Substitutions in a minibinder against RNA polymerase subunit epsilon

A tyrosine on a target helix stood out in this site, ringed by side chains from two helices of the binder. The target was the epsilon subunit of DNA-directed RNA polymerase from Lactobacillales, and the binder was a 93-residue helical miniprotein. Every structure and binding outcome described here was computed, not measured.

Target sequence: MIYKVYYQETKERNPQRETTQSLYLEAETEVAARTLVEDNTDHNIEFIEPLEGNFLDYEQKNPEYHLTEFNK

Starting binder: SRSALEAYLEIVRLAREDDAEGVEDAARRIGKAVPPPSPEAPRLIERAIKVVRRDMPSEELSLRAFRALAKIKREYVQENGEEIFAAMEAEAQ

That tyrosine, target Tyr58, lay against binder Pro42, Lys73, Val77, Ile84, Phe85 and Met88. The binder's third and fourth helices also crossed the target's strands, where Tyr6 and Phe47 sat among charged residues, and approached a target loop running from Arg17 to Thr20. All substitutions were made in the binder. Each design was built from and compared with the working design, the best one up to that point.

Design 1. Ile49Trp changed a third-helix residue resting on target Tyr6, and Arg74Lys a fourth-helix residue that paired with target Glu49 and touched Phe55. With these substitutions, binding would probably be compromised, so the starting binder was kept. The variant could not be placed reliably on the target, leaving no contacts to explain the result.

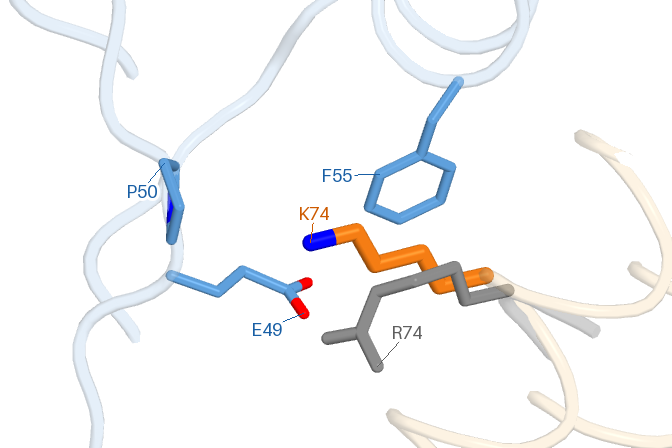
Arg74Lys near target Glu49 and Phe55, with the old side chain in gray, the new one in orange and target residues in blue. These views use one predicted model apiece and draw its polar contacts as dashes; a bond that most other predictions lack is treated as absent in the text.

Design 2. Val77Asn, Phe85Val and Met88Asn altered fourth-helix residues that together covered target Tyr58 and its neighbors Asn54, Phe55, Asp57 and Lys61. The variant showed far poorer predicted binding and was dropped. No dependable complex emerged, but smaller or more polar side chains plausibly stripped away the nonpolar cover for the target helix.

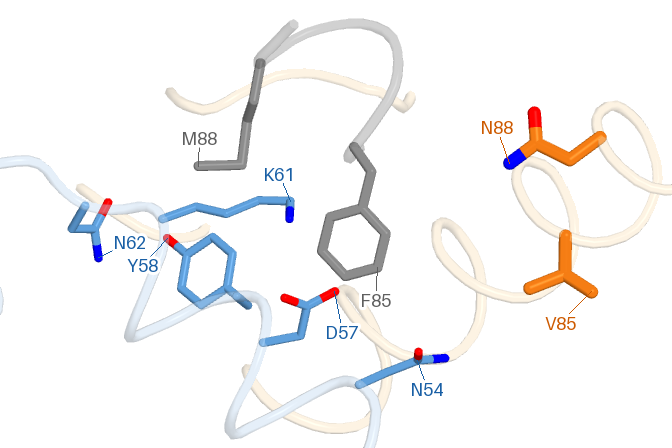
Phe85Val and Met88Asn, laid onto the earlier design's pose, beside target Asn54, Asp57, Tyr58 and Lys61.

Design 3. Arg47Lys changed a third-helix residue with no lasting target contact, and Phe66Leu a fourth-helix residue lying against target Glu46. The computed verdict was a large gain, and this became the working design. Leu66 touched target Thr20, Glu46 and Phe47, and binder Leu63 also reached target Glu46, although hydrogen bonds to target Tyr6 and Ser22 disappeared. Leucine may have fitted the strand surface better than a rigid ring, though it was not tested alone.

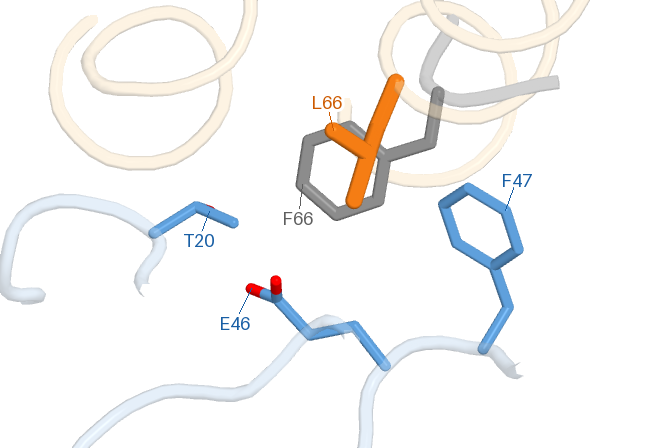
Phe66Leu with target Thr20, Glu46 and Phe47.

Design 4. In the third helix, Glu46Asp shortened the salt-bridge partner of target Lys4, and Arg54Met replaced a residue grazing target Arg17, Glu18 and Thr19. Binding was expected to suffer if these changes were made, and neither was kept. Met54 rested on target Arg17, while Asp46 only brushed target Tyr58. Aspartate was probably too short to reach the lysine.

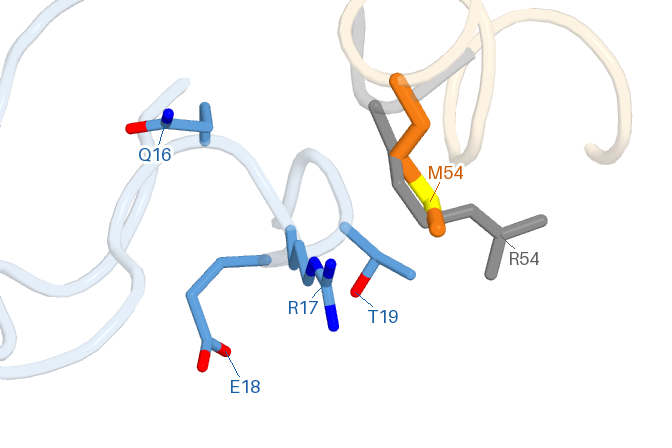
Arg54Met beside target Arg17, Glu18 and Thr19.

Design 5. Ser62Thr, Leu66Val and Ala70Leu lay along the fourth helix, where Ser62 had no regular partner, Leu66 touched target Thr20, Glu46 and Phe47, and Ala70 met that same phenylalanine. The variant showed poorer modelled binding and was set aside. Val66 retained only target Phe47, and Leu70 met target Tyr6. The third helix lost its salt bridge to target Lys4, its packing against Tyr6 and its backbone hydrogen bond with Thr20, suggesting that the redistributed bulk had shifted it.

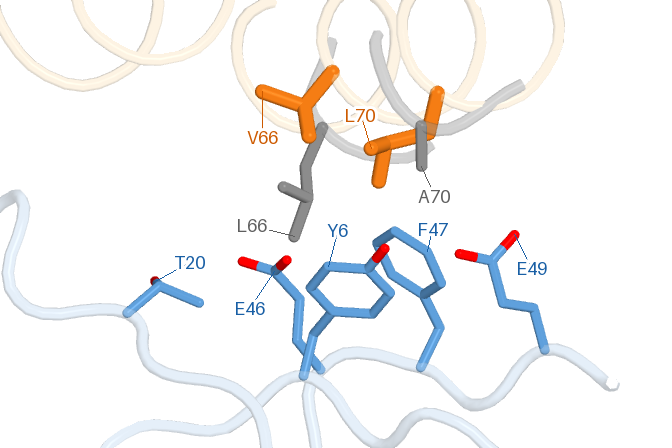
Leu66Val and Ala70Leu among target Tyr6, Thr20, Glu46 and Phe47.

Design 6. Ile11Thr changed a first-helix residue outside the interface, and Leu66Phe put the original ring back in place of the leucine touching target Thr20, Glu46 and Phe47. The predicted verdict was a large loss, and the working design stood. Phe66 touched only target Phe47, while binder Leu63, Arg67 and Ala70 lost their packing against the strand. Together with design 3, this pointed to a preference for leucine, although Thr11 might also have disturbed the binder's fold.

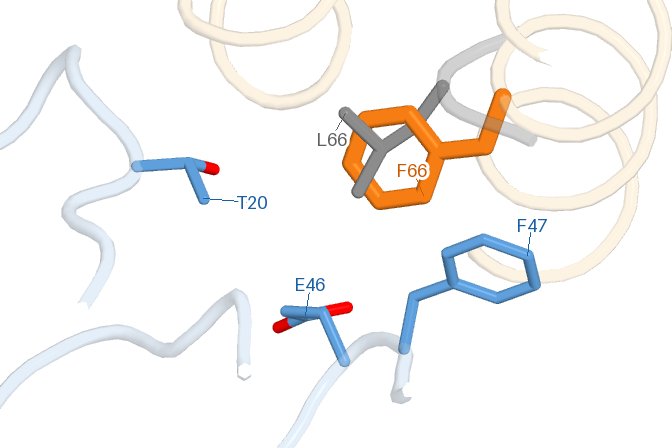
Leu66Phe with target Thr20, Glu46 and Phe47.

Design 7. Arg53Tyr, in the third helix, and Arg74Ser replaced the salt-bridge partners of target Glu46 and Glu49, respectively. Phe85Ile replaced a ring spanning target Asn54, Asp57, Tyr58 and Lys61. Made together, these would probably weaken binding, so they were discarded. Tyr53 touched target Gln8, Arg17 and Glu46, Ser74 kept only target Phe55, and Ile85 lost target Asn54. A new salt bridge from binder Glu89 to target Lys61 apparently could not make up for the missing arginine pairings and packing.

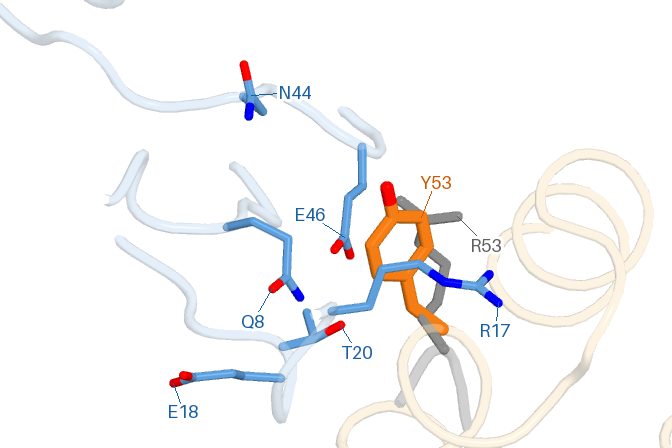
Arg53Tyr near target Gln8, Arg17 and Glu46.

Design 8. Arg43Phe, Arg53Trp and Glu59Trp introduced aromatic rings. Binder Arg43 had skimmed target Tyr58, Arg53 had paired with target Glu46, and binder Glu59, early in the fourth helix, had no stable contact. The variant showed much poorer predicted binding and was not kept. Both tryptophans lay against target Gln8 and Arg17, with Trp53 also reaching target Thr19 and Thr20, but the salt bridges to target Glu46 and Lys4 were gone. The added surface seemed a poor exchange for those charge pairs.

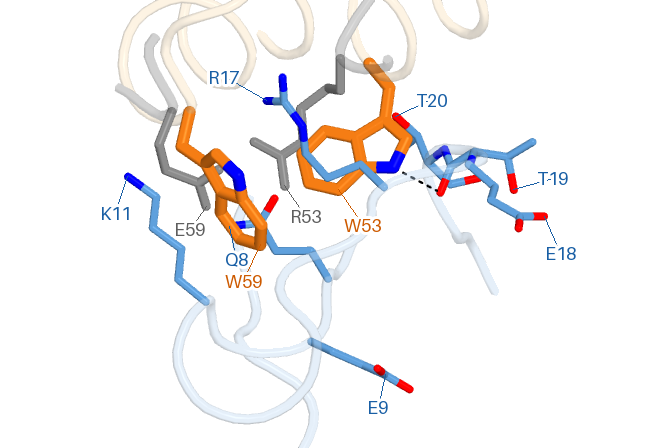
Arg53Trp and Glu59Trp near target Gln8, Arg17, Thr19 and Thr20, with the old binder laid onto the new pose.

Design 9. Lys50Phe changed the third-helix residue whose backbone bonded to that of target Thr20. Gln78Trp changed a fourth-helix residue that hydrogen-bonded to target Asn54 and touched Phe55. The computed verdict was a heavy loss, and both were dropped. The complex was too uncertain to interpret, so crowding by the large rings remained a guess.

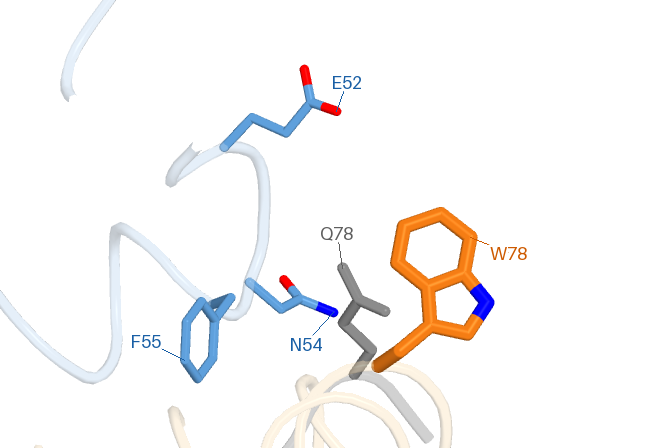
Gln78Trp beside target Glu52, Asn54 and Phe55.

Design 10. Asp18Ser altered a loop outside the interface, while Pro42Ile and Ile49Pro replaced third-helix residues touching target Tyr58 and Tyr6, respectively. With these substitutions, binding would probably be severely compromised, and none was retained. Ile42 still met target Tyr58, but Pro49 held no contact, and the bonds to target Lys4 and Thr20 vanished. Proline lacks a backbone amide hydrogen and may have distorted the middle of the helix.

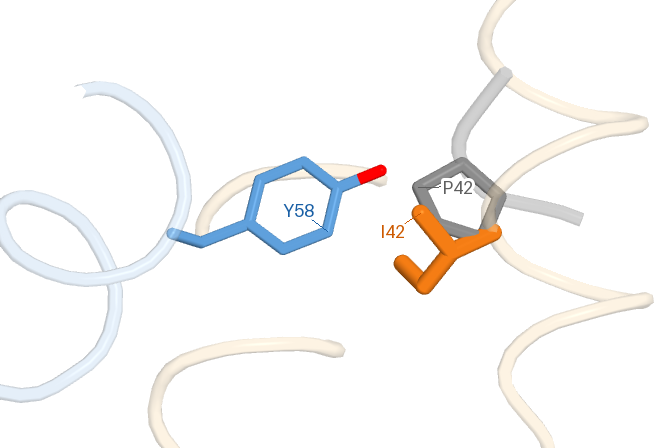
Pro42Ile against target Tyr58.

Design 11. Arg2Met, near the amino terminus, and Glu59Asp, in the fourth helix, replaced residues that had no persistent contact with the target. The variant showed better predicted binding and became the working design. Asp59 formed a salt bridge with target Arg17, while Met2 stayed out of the interface. The shorter acid probably held its charge in a better place for the arginine, although its effect was not isolated.

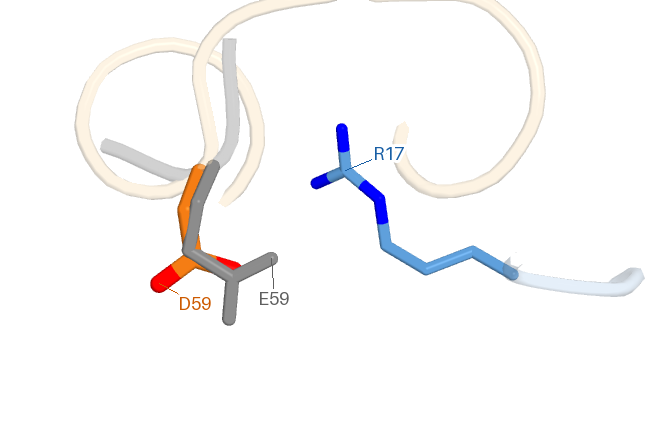
Glu59Asp with target Arg17.

Design 12. Arg54Gln replaced a residue now resting on target Glu18 and Thr19, Met56Val a loop residue whose backbone bonded to target Arg17, and Phe85Trp the ring over the target helix. The modelled verdict was a large loss, so the working design was unchanged. Gln54 gained a hydrogen bond to target Arg17, but the backbones of binder residues 53, 56 and 57 lost theirs, and Trp85 no longer reached target Asn54. Branched valine may have reshaped the binder loop, though the other changes could have contributed.

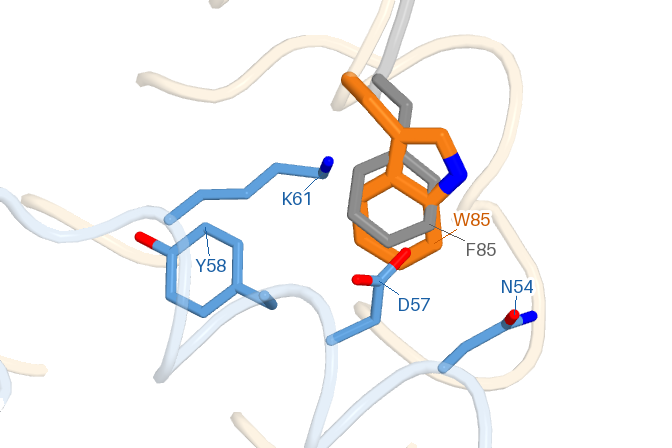
Phe85Trp beside target Asn54, Asp57, Tyr58 and Lys61.

Design 13. Leu66Met and Ala70Lys lengthened side chains that lay against target Glu46 and Phe47, respectively. If both were made, binding was expected to fall sharply, and they were rejected. Both new residues touched target Phe47, and Lys70 reached target Tyr6, which binder Ile49 lost along with the neighboring backbone bond to target Thr20. As in design 5, a larger residue at position 70 may have pushed the third helix aside.

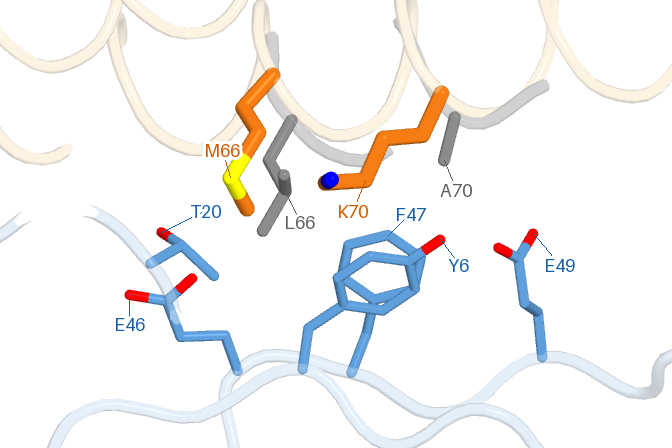
Ala70Lys and Leu66Met among target Tyr6, Thr20, Glu46 and Phe47.

Design 14. Met56Glu changed the loop residue bonded to target Arg17, and Arg74Val the residue that paired with target Glu49 and touched Phe55. The variant showed far weaker computed binding and was dropped. Val74 kept the ring contact without the salt bridge, Glu56 found no lasting partner, and the backbone bond to target Thr20 was lost. Giving up polar contacts on both sides of the site was the likely cost.

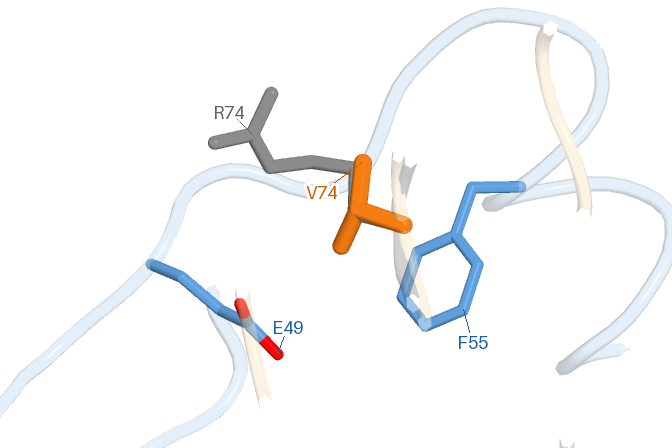
Arg74Val with target Glu49 and Phe55.

Design 15. Ala7Leu and Leu9Glu, in the first helix, and Val34Leu, in a loop, all changed residues outside the interface. The predicted verdict was a gain, and all three entered the working design. None of the new side chains engaged the target, though binder Leu66 now touched target Tyr6. The contacts explained little, and an adjustment of the binder's own packing was only a possibility.

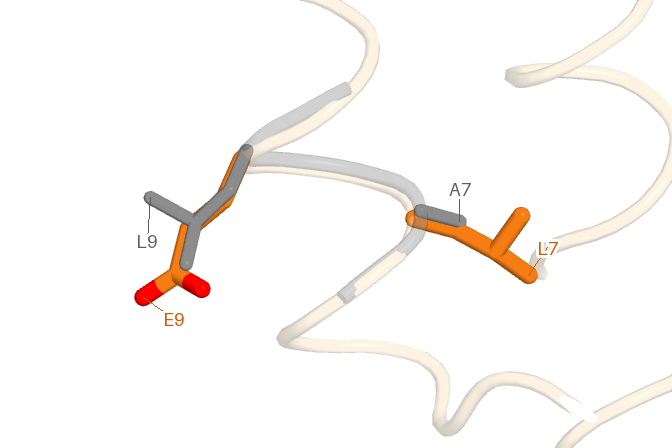
Ala7Leu and Leu9Glu, with no target residue near enough to be drawn.

Design 16. Ser62Glu replaced a residue at the fringe of target Arg17, and Arg74Met the partner of target Glu49 and Phe55. These substitutions would probably impair binding, and they were not carried forward. Glu62 formed a salt bridge with target Arg17 but sat near the like charge of target Glu46, and Met74 kept only target Phe55. Repulsion and the lost bridges to target Glu49 and Lys4 likely outweighed the new pairing.

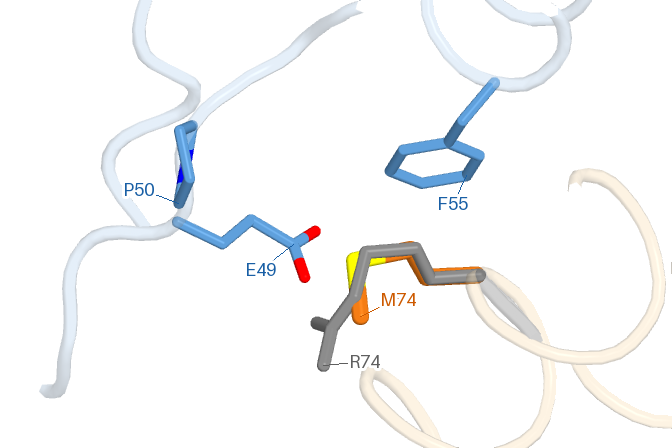
Arg74Met near target Glu49 and Phe55.

Design 17. Arg54Phe changed the residue lying on target Glu18 and Thr19, and Phe85Arg the ring covering target Asn54, Asp57, Tyr58 and Lys61. The variant showed much poorer modelled binding and was discarded. Phe54 met target Arg17, which binder Arg53 let go, and Arg85 made only glancing contact with target Asp57 and Lys61. A flexible, charged side chain was probably a poor cover for target Tyr58.

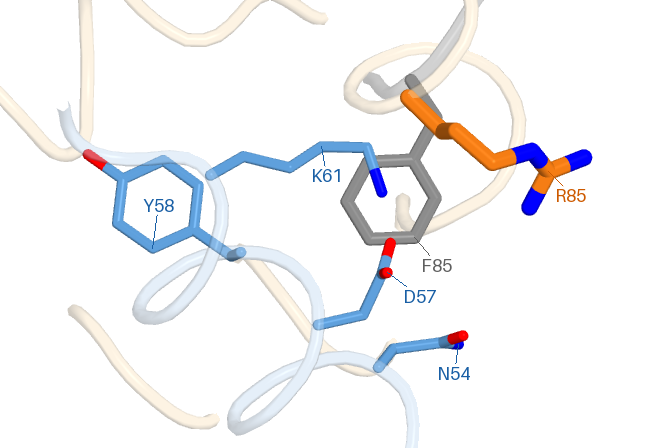
Phe85Arg beside target Asn54, Asp57, Tyr58 and Lys61.

Design 18. Pro42Val replaced the proline against target Tyr58, and Ser58Thr a loop residue that brushed target Arg17. The computed verdict was a large loss, and neither was kept. Val42 still touched the tyrosine and Thr58 grazed target Gln8 and Glu46, but the third helix lost its original links to target Lys4, Tyr6 and Thr20. Modest changes near its two ends may have altered how it sat.

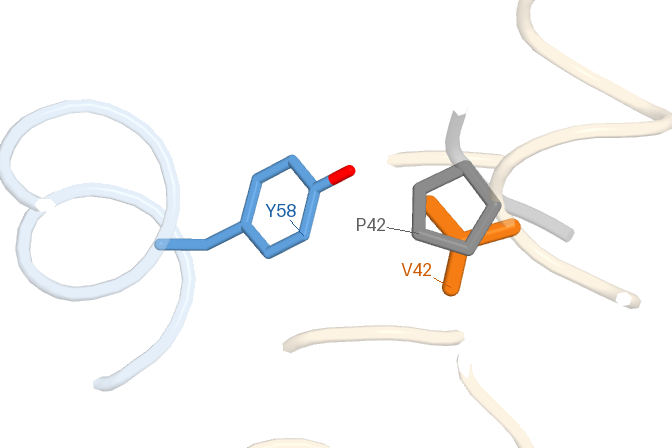
Pro42Val against target Tyr58.

Design 19. Ala70Gly removed the methyl group touching target Phe47, while Phe85Tyr and Met88Tyr changed residues covering target Tyr58 and Lys61. With all three made, binding would probably be greatly compromised, so the working design stood. No trustworthy placement was obtained. Glycine might have loosened the helix, or the tyrosines might have crowded the site.

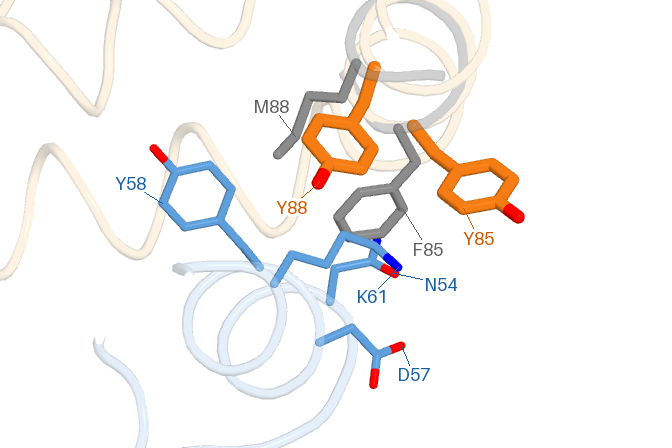
Phe85Tyr and Met88Tyr, laid onto the earlier design's pose, near target Asn54, Asp57, Tyr58 and Lys61.

The best overall was design 15, predicted to bind far better than the starting binder. It carried Arg47Lys and Phe66Leu from design 3, Arg2Met and Glu59Asp from design 11, and its own Ala7Leu, Leu9Glu and Val34Leu.

Final binder: SMSALELYEEIVRLAREDDAEGVEDAARRIGKALPPPSPEAPRLIEKAIKVVRRDMPSDELSLRALRALAKIKREYVQENGEEIFAAMEAEAQ

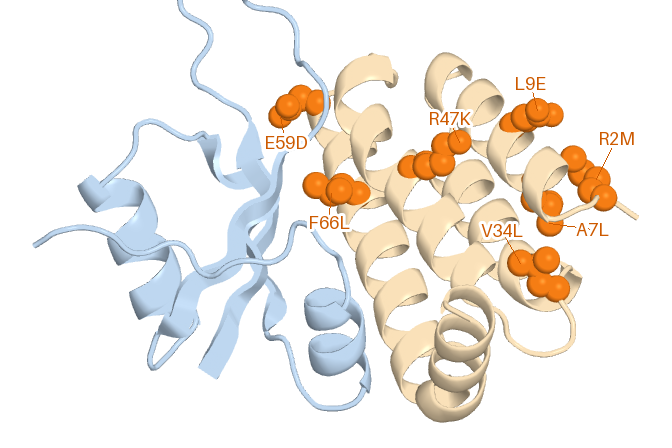
The whole final complex, with the target in pale blue, the binder in pale orange and side chains that differ from the start as orange spheres.

The predictions favored a nonpolar cover for target Tyr58 and its helix, supplied by binder Pro42, Val77, Ile84, Phe85 and Met88. Over the strands bearing target Tyr6 and Phe47, they favored compact aliphatic residues in the binder: isoleucine at 49, leucine at 66 and a small alanine at 70. Around these patches they favored complementary charges of suitable reach, pairing binder Glu46, Arg53, Asp59, Lys73 and Arg74 with target Lys4, Glu46, Arg17, Glu59 and Glu49, respectively. Backbone hydrogen bonds from binder Lys50 to target Thr20, and from binder Arg53, Met56 and Pro57 to target Arg17, held the target loop.

Because substitutions always came in groups, these preferences were inferences. The predictions went against designs that enlarged binder position 70, replaced Phe85 or Arg74, put proline in the middle of the third helix, or traded salt bridges for aromatic bulk. They favored adding contacts only while the third helix kept its hold on target Lys4, Tyr6 and Thr20.